# Fitting a minibinder to the ribonuclease VapC

This site on the bacterial ribonuclease VapC poses a problem of mixed chemistry. Its helices place leucines and alanines beside acidic side chains, while an adjoining loop exposes polar backbone. A binder has to cover the hydrophobic surface while compensating the polar groups that it takes away from water.

Target sequence: MIAVDTNVLVRYLTNDDVEQARKAMTVLAGPDVILLPHTVLLELEWVLRAAYDLPPETIHRSLLQVLGLANVQIEKADDVAKALSWYESGMDFADALHLALATGVDRLLTFDQRFVKAAKAQGLPVQHIPIPSD

Starting minibinder, 68 residues: SRMLARLRRLARRLGIDEDLFEEIFAEFAEKYADYVKALADDDNVDKNIYVFILFNSFLRKKLAEIRQ

Predicted complex (target, then binder):
Amino acid sequence: MIAVDTNVLVRYLTNDDVEQARKAMTVLAGPDVILLPHTVLLELEWVLRAAYDLPPETIHRSLLQVLGLANVQIEKADDVAKALSWYESGMDFADALHLALATGVDRLLTFDQRFVKAAKAQGLPVQHIPIPSD
Amino acid sequence: SRMLARLRRLARRLGIDEDLFEEIFAEFAEKYADYVKALADDDNVDKNIYVFILFNSFLRKKLAEIRQ
Repeated sequence: MIAVDTNVLVRYLTNDDVEQARKAMTVLAGPDVILLPHTVLLELEWVLRAAYDLPPETIHRSLLQVLGLANVQIEKADDVAKALSWYESGMDFADALHLALATGVDRLLTFDQRFVKAAKAQGLPVQHIPIPSD
Repeated sequence: SRMLARLRRLARRLGIDEDLFEEIFAEFAEKYADYVKALADDDNVDKNIYVFILFNSFLRKKLAEIRQ
């Protein structure tokens, strides 16, 4: 079992460096099982959005492409699948992943009104922390 | 369906014969019934990839249990 960092996945997905993309494809198609940490998945979405200016629909397909590799494993795949579905519906990926992995909680508290609104649209238990009175 | 063939190929890569695959897949289909319904439509590409992700995880957990 091995791991790869985010840049290996970026080369595989974007092919912006032909030499490194070929090496990435060889590793990802190789005999080793690849453990994909949740933190790498999170970073991958951010890199594709912030550095490559990709739209959410394209990023969603790219995340599915990586996770759909036969040798790639991710912990709590059920929870990750929920996060990907919420992301597909328009939720920020970090918000979706944090919420999906917060198993066993009654609710998630946040200051982010956009997160509250997106989660409410999905019927999910996310609440704004009350603003204290002066 | 094209995704069911892909799931079968995944099992074969892991050394799982046809009879064991059918047994594991039947258990998976019971647990993940809503996802497995998407396999009837090859054009539902994103939903079919979700099935692959979940089955890959399920299959590898089952193999770990069997090989202990």

All structures and binding effects here are computed, not measured. Each variant is compared with its parent, the best design so far, and every change is in the binder.

## 1. Asn56→Ile

If Asn56→Ile is applied to the starting design, binding is predicted to fall sharply. In the parent, Asn56 on binder helix 4 hydrogen-bonds to the backbone of target Ala70 and Val72. Isoleucine is similar in size but has no polar side-chain group, which probably explains why the variant cannot be placed reliably on the target. The parent stays.

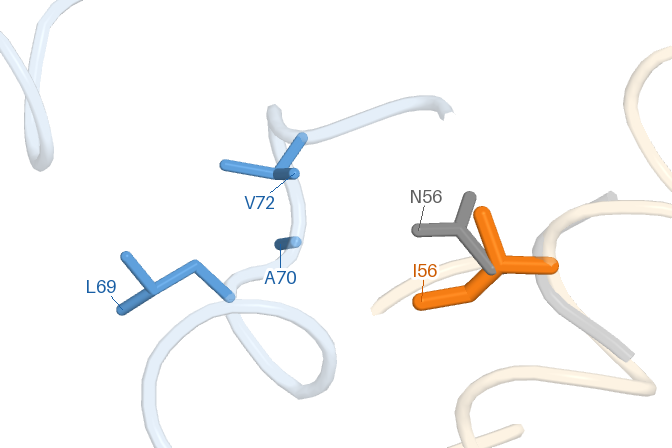
Asn56→Ile laid onto the parent's pose, with the old side chain gray, the new one orange and target Leu69, Ala70 and Val72 blue. Throughout, dashed lines are the polar contacts of just the one model drawn; the description keeps to bonds found in a majority of the models.

## 2. Leu54→Pro

The predicted effect of Leu54→Pro on binding is strongly negative. Leu54, also on helix 4, rests against target Ala77 and Asp78, whereas the variant has no convincing bound arrangement. Proline lacks the backbone NH that a helix uses for hydrogen bonding, so it may distort the helix as well as remove the packing. Leucine stays.

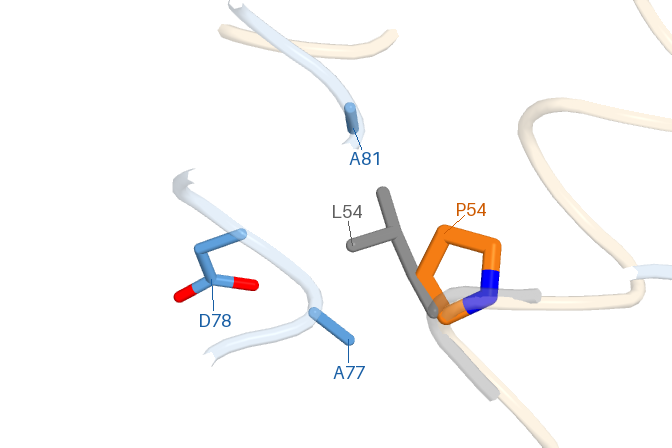
Leu54→Pro overlaid on the parent's pose, beside target Ala77, Asp78 and Ala81.

## 3. Tyr50→Thr and Arg60→Leu

Upon Tyr50→Thr and Arg60→Leu, the complex is expected to form far less readily. Both sit on helix 4. The parent's Tyr50 lies among target His60, Leu64, Ala81 and Leu84, hydrogen-bonding to His60 and the backbone of Leu84 and Ser85. Binder Arg60 bonds to the backbone of target Ala70 and leans on Gln73.

Threonine lacks tyrosine's reach, and leucine lacks arginine's hydrogen-bond donors. Either loss could leave the variant without a dependable binding mode, and neither change is kept.

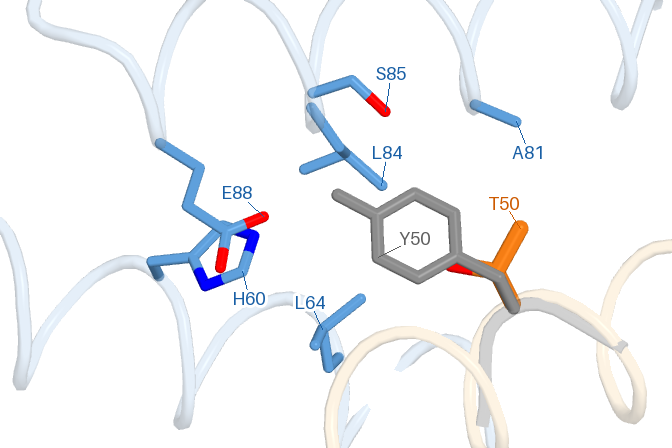
Tyr50→Thr on the parent's pose, among target His60, Leu64, Ala81, Leu84, Ser85 and Glu88.

## 4. Asp46→Ser

With Asp46→Ser in the binder, predicted binding goes up by a large margin. Asp46 on helix 4 touches target Leu64 but holds its negative charge near target Glu88. Serine gives up that packing and hydrogen-bonds to Glu88, so the likely gain is the exchange of repulsion for attraction. Nearby, binder Tyr50 shifts its packing from target Ala81 to Ser85. This variant becomes the parent.

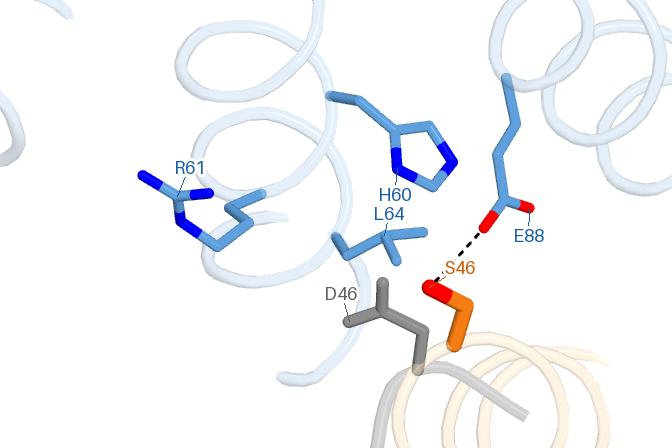
Asp46→Ser with target His60, Arg61, Leu64 and Glu88.

## 5. Arg13→Thr and Leu54→Asp

The computed effect of Arg13→Thr with Leu54→Asp is strongly negative. In the parent, Arg13 on helix 1 touches target Ala70 and hydrogen-bonds to Asn71, while binder Leu54 covers target Ala77, Asp78 and Ala81. The variant's placement is uncertain. Aspartate would replace hydrophobic packing with a like charge beside Asp78, a plausible penalty, though this pair does not separate the two changes. The parent stands.

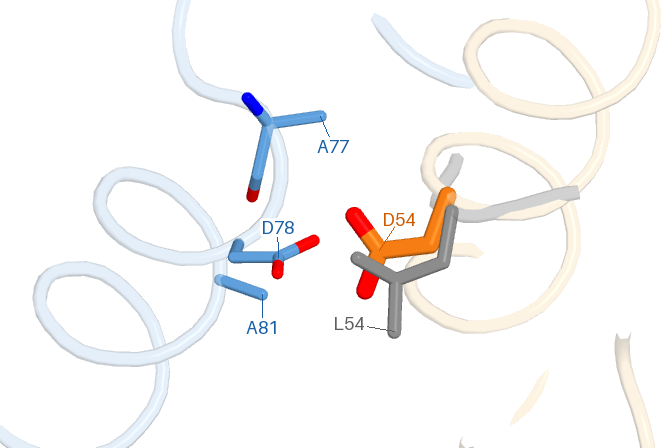
Leu54→Asp superimposed on the parent's pose, near target Ala77, Asp78 and Ala81.

## 6. Ser46→Tyr and Ile53→Met

Upon Ser46→Tyr and Ile53→Met, the modelled complex forms much less readily. Tyr46 lies against target Arg61 and Leu64 but forfeits serine's bond to Glu88. Further along helix 4, Met53 keeps isoleucine's contact with target Leu67 and also reaches Ala81 and Leu84.

Elsewhere, binder Tyr50 trades packing against target Ser85 for His60 and Ala81, binder Arg13 loses its bond to target Asn71, and binder Phe52 leaves target Leu69. The added bulk seems to buy packing at the expense of the overall fit. Both changes are dropped.

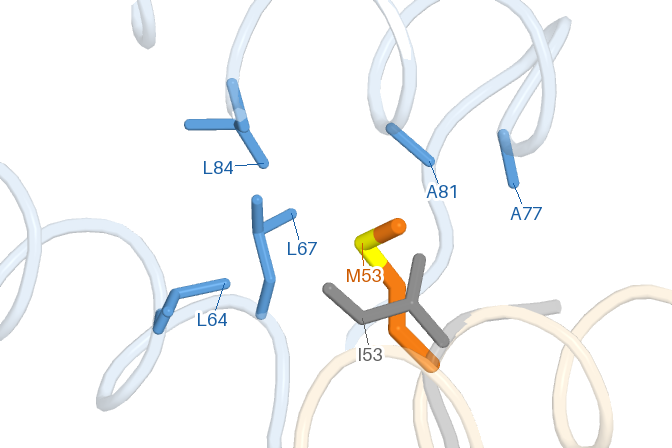
Ile53→Met with target Leu64, Leu67, Ala77, Ala81 and Leu84.

## 7. Ser57→Lys and Arg60→Met

If Ser57→Lys and Arg60→Met are applied, binding is expected to drop steeply. Ser57 on helix 4 only grazes target Ala77, and lysine needs much more room. Methionine keeps some of Arg60's length but cannot donate its hydrogen bond to the target's Ala70 backbone. Crowding or the lost bond could be responsible, but there is no trustworthy complex to inspect. The parent is retained.

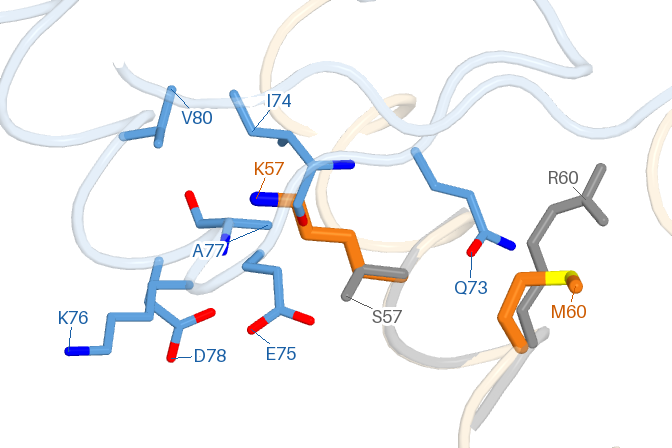
Ser57→Lys and Arg60→Met on the parent's pose, beside target Gln73 through Asp78 and Val80.

## 8. Ser46→Phe and Tyr50→His

The effect of Ser46→Phe and Tyr50→His on predicted binding is heavily negative. In the parent, both residues hydrogen-bond to target Glu88, and Tyr50 also bonds to target His60 and the backbone of Leu84 and Ser85. Phenylalanine has no hydroxyl, and histidine is probably too short to span tyrosine's network. No clear docking emerges, and the parent stays.

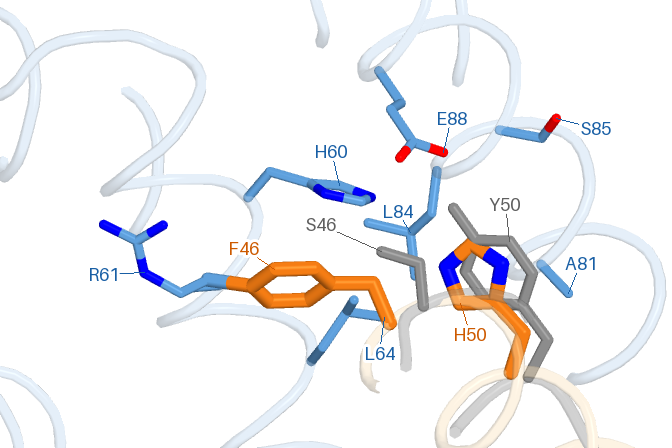
Tyr50→His and Ser46→Phe with target residues including His60, Leu64, Ser85 and Glu88.

## 9. Glu22→Gln and Ile49→Met

Upon Glu22→Gln and Ile49→Met, the complex is predicted to form more readily. Position 22 on helix 2 has no lasting target contact before or after. On helix 4, Met49 rests on target Leu64 just as isoleucine does, while binder Phe52 loses contact with target Leu69 and Ala70.

The contacts do not explain the gain. Unbranched methionine may suit the helix better, or removing a negative charge may help. Both changes are carried forward.

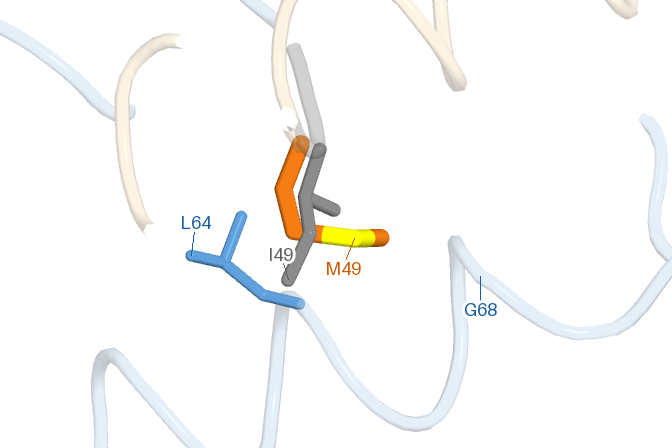
Ile49→Met beside target Leu64 and Gly68.

## 10. Leu10→Tyr and Arg60→Thr

With Leu10→Tyr and Arg60→Thr, computed binding goes far down. The parent's Leu10, on helix 1, sits against target Ala70. Binder Arg60 addresses the same loop, bonding to the Ala70 backbone and Asn71 and lying along Gln73. Tyrosine may crowd this loop, and threonine is probably too short to reach it. The variant finds no reliable position and is set aside.

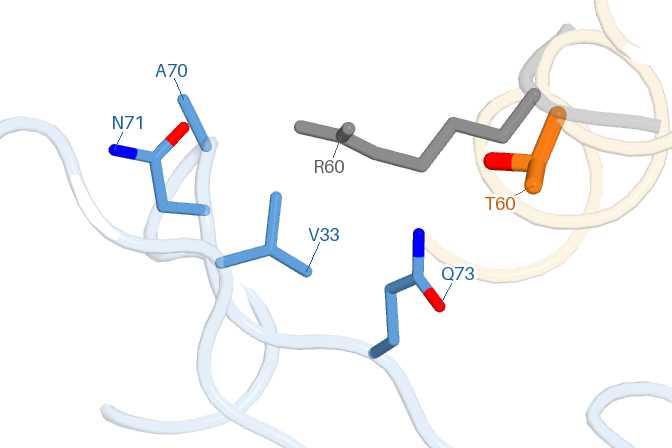
Arg60→Thr laid onto the parent's pose, with target Val33, Ala70, Asn71 and Gln73.

## 11. Met49→Phe and Leu54→Met

The modelled effect of Met49→Phe and Leu54→Met is strongly negative. In the parent, Met49 meets target Leu64, and Leu54 meets target Ala77, Asp78 and Ala81. Both replacements are hydrophobic, yet the bound geometry becomes uncertain, suggesting that shape matters too. A rigid ring may fit poorly at 49, or a flexible chain may fill leucine's space less well at 54. Neither is kept.

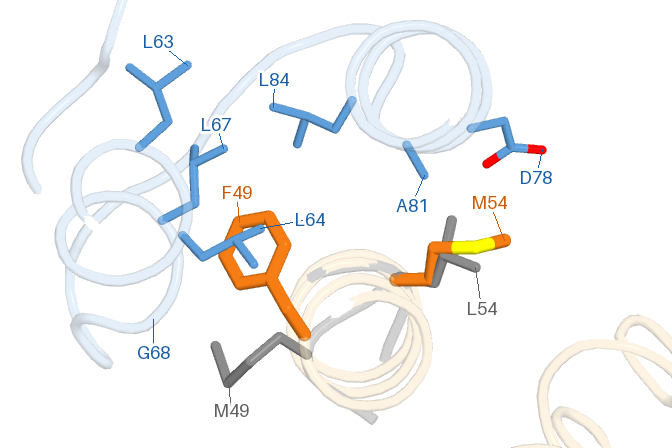
Leu54→Met and Met49→Phe on the parent's pose, with target residues including Leu64, Leu67, Asp78 and Ala81.

## 12. Tyr32→His and Tyr50→Ala

Upon Tyr32→His and Tyr50→Ala, the complex is expected to form far less readily. Position 32, in a binder loop, only brushes target Asp78 with either side chain. Ala50 merely skims target Ala81, giving up tyrosine's hydrogen bonds and its packing against Leu64, Leu84 and Ser85. Binder Leu54 also loses target Ala81. Position 50 is the likelier cause, although it is not changed alone. The parent stands.

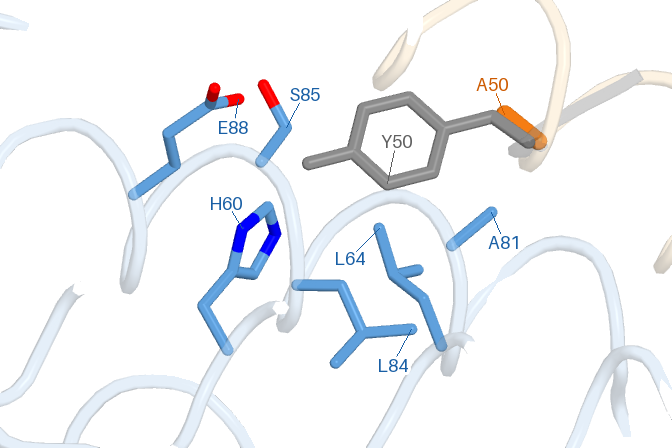
Tyr50→Ala with target His60, Leu64, Ala81, Leu84, Ser85 and Glu88.

## 13. Tyr50→Lys and Leu54→His

If Tyr50→Lys and Leu54→His are applied, predicted binding falls a long way. Lysine could in principle pair with target Glu88, but it lacks the flat ring that Tyr50 sets against target Leu64 and Leu84. Histidine brings a polar ring to where Leu54 covers target Ala77 and Ala81. Lost hydrophobic packing may be why no credible complex results. The parent is unchanged.

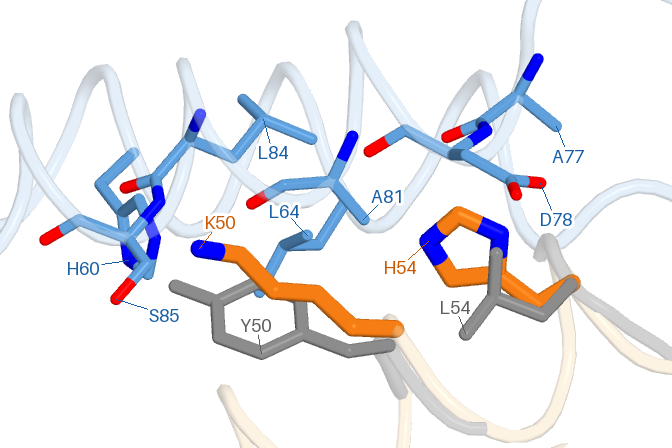
Tyr50→Lys and Leu54→His overlaid on the parent's pose, with target residues including His60, Leu64, Asp78 and Leu84.

## 14. Ile16→Ala and Lys47→Gly

The predicted effect of Ile16→Ala and Lys47→Gly on binding is positive. Neither position 16, in a loop, nor position 47, on helix 4, contacts the target consistently before or after. The only difference in contacts is that binder Leu54 no longer rests on target Ala77, which does not explain an improvement. An indirect effect on how the binder's helices settle is possible. Both changes enter the parent.

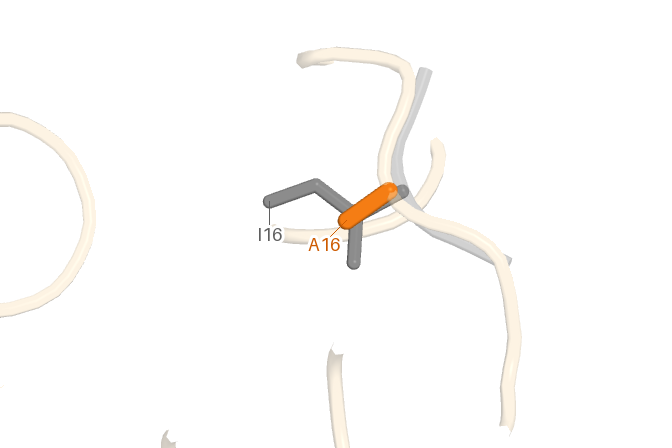
Ile16→Ala, with no target residue near enough to be drawn.

## 15. Leu14→Val and Val51→Ala

Upon Leu14→Val and Val51→Ala, the modelled complex forms about as readily. These positions, on helices 1 and 4, have no persistent target contact in either design. Binder Tyr35 picks up target Ala81 as binder Leu54 loses it, and Tyr50 gives up its bond to the target's Ser85 backbone. These shifts may be minor or may offset each other. The parent stays.

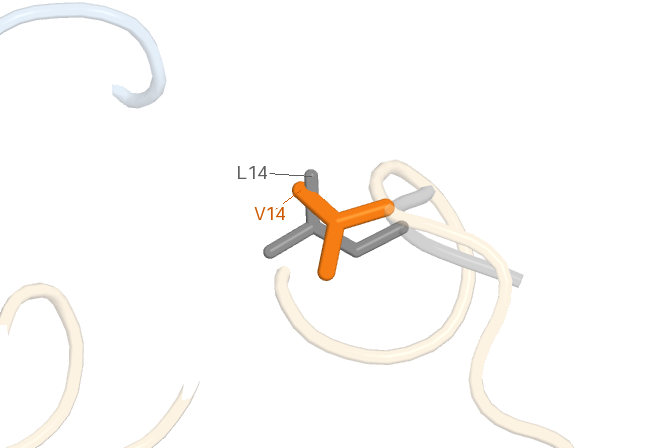
Leu14→Val, with no target residue within drawing range.

## 16. Tyr50→His and Ile53→Leu

With Tyr50→His and Ile53→Leu, binding is predicted to go down sharply. Histidine again shortens the side chain that reaches target His60 and Glu88, while leucine moves the branch point of the one touching target Leu67. The variant cannot be positioned with confidence. Its resemblance to variant 8 points to position 50, but a cost at 53 remains possible. Both changes are dropped.

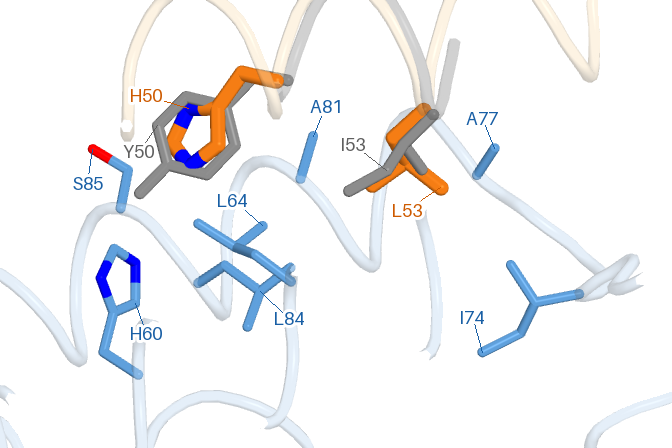
Tyr50→His and Ile53→Leu with target residues including His60, Leu64, Ile74 and Leu84.

## 17. Arg13→Glu

The computed effect of Arg13→Glu on binding is roughly neutral. In this parent, Arg13 touches target Ala70 but no longer bonds to Asn71. Glutamate makes no sustained contact, and binder Asn56 loses its bond to the target's Val72 backbone. Tolerance of a charge reversal suggests that position 13 is peripheral and, allowing for the different parent, that Leu54→Asp is the main liability in variant 5. The parent is kept.

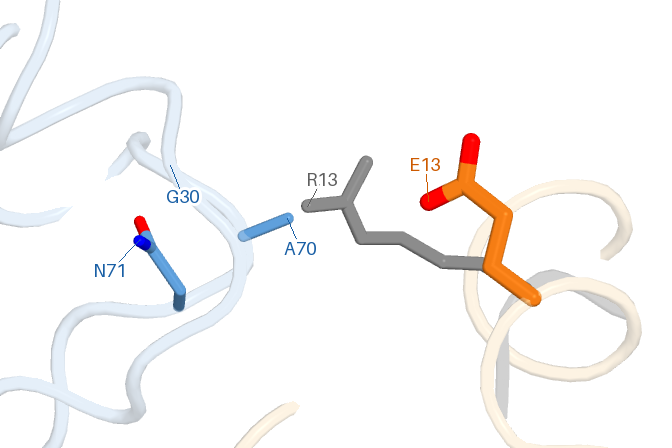
Arg13→Glu with target Gly30, Ala70 and Asn71.

## The best design

The top-ranked design is variant 14, which carries Ile16→Ala, Glu22→Gln, Asp46→Ser, Lys47→Gly and Ile49→Met. Its predicted binding is far better than that of the start, and its interface is modelled with confidence.

Final sequence: SRMLARLRRLARRLGADEDLFQEIFAEFAEKYADYVKALADDDNVSGNMYVFILFNSFLRKKLAEIRQ

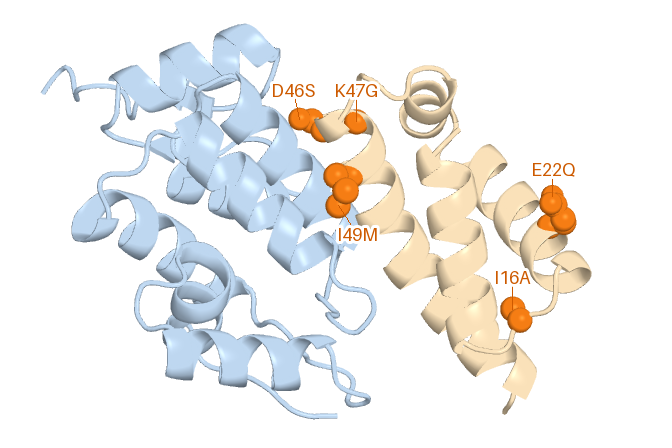
The whole final complex, with the target pale blue, the binder pale orange and the side chains that differ from the start as orange spheres.

## What VapC wants from a binder

The predictions favor an interface carried mainly by binder helix 4. Facing the target's helices, they favor a small, neutral hydrogen-bond donor at 46, where serine pairs with target Glu88. At 50 they favor tyrosine, which combines packing against target Leu64, Leu84 and Ser85 with hydrogen bonds to His60, Glu88 and nearby backbone. Binder Met49, Ile53 and Leu54 supply hydrophobic cover for target Leu64, Leu67 and Ala81, respectively.

At the target's loop, the favored side chains are those that can hydrogen-bond to backbone: Asn56 to target Ala70 and Val72, and Arg60 to target Ala70. Every variant replacing Tyr50 or Arg60 fares far worse, but each has a second change, so that evidence is less direct than for Asn56. Binder Arg6 and Phe52 also meet target Gly68, and Leu10 meets target Ala70, though their separate contributions are untested. Position 13 appears tolerant.

The predictions argue against a negative charge near target Glu88, isoleucine in place of Asn56, and proline at 54. With less certainty, they also disfavor aromatic bulk at 46 or 49, charged or polar residues at 54, and any replacement for Tyr50 or Arg60 among those tried. Even exchanges between hydrophobic residues call for care, since the modelled fit appears to depend on side-chain shape.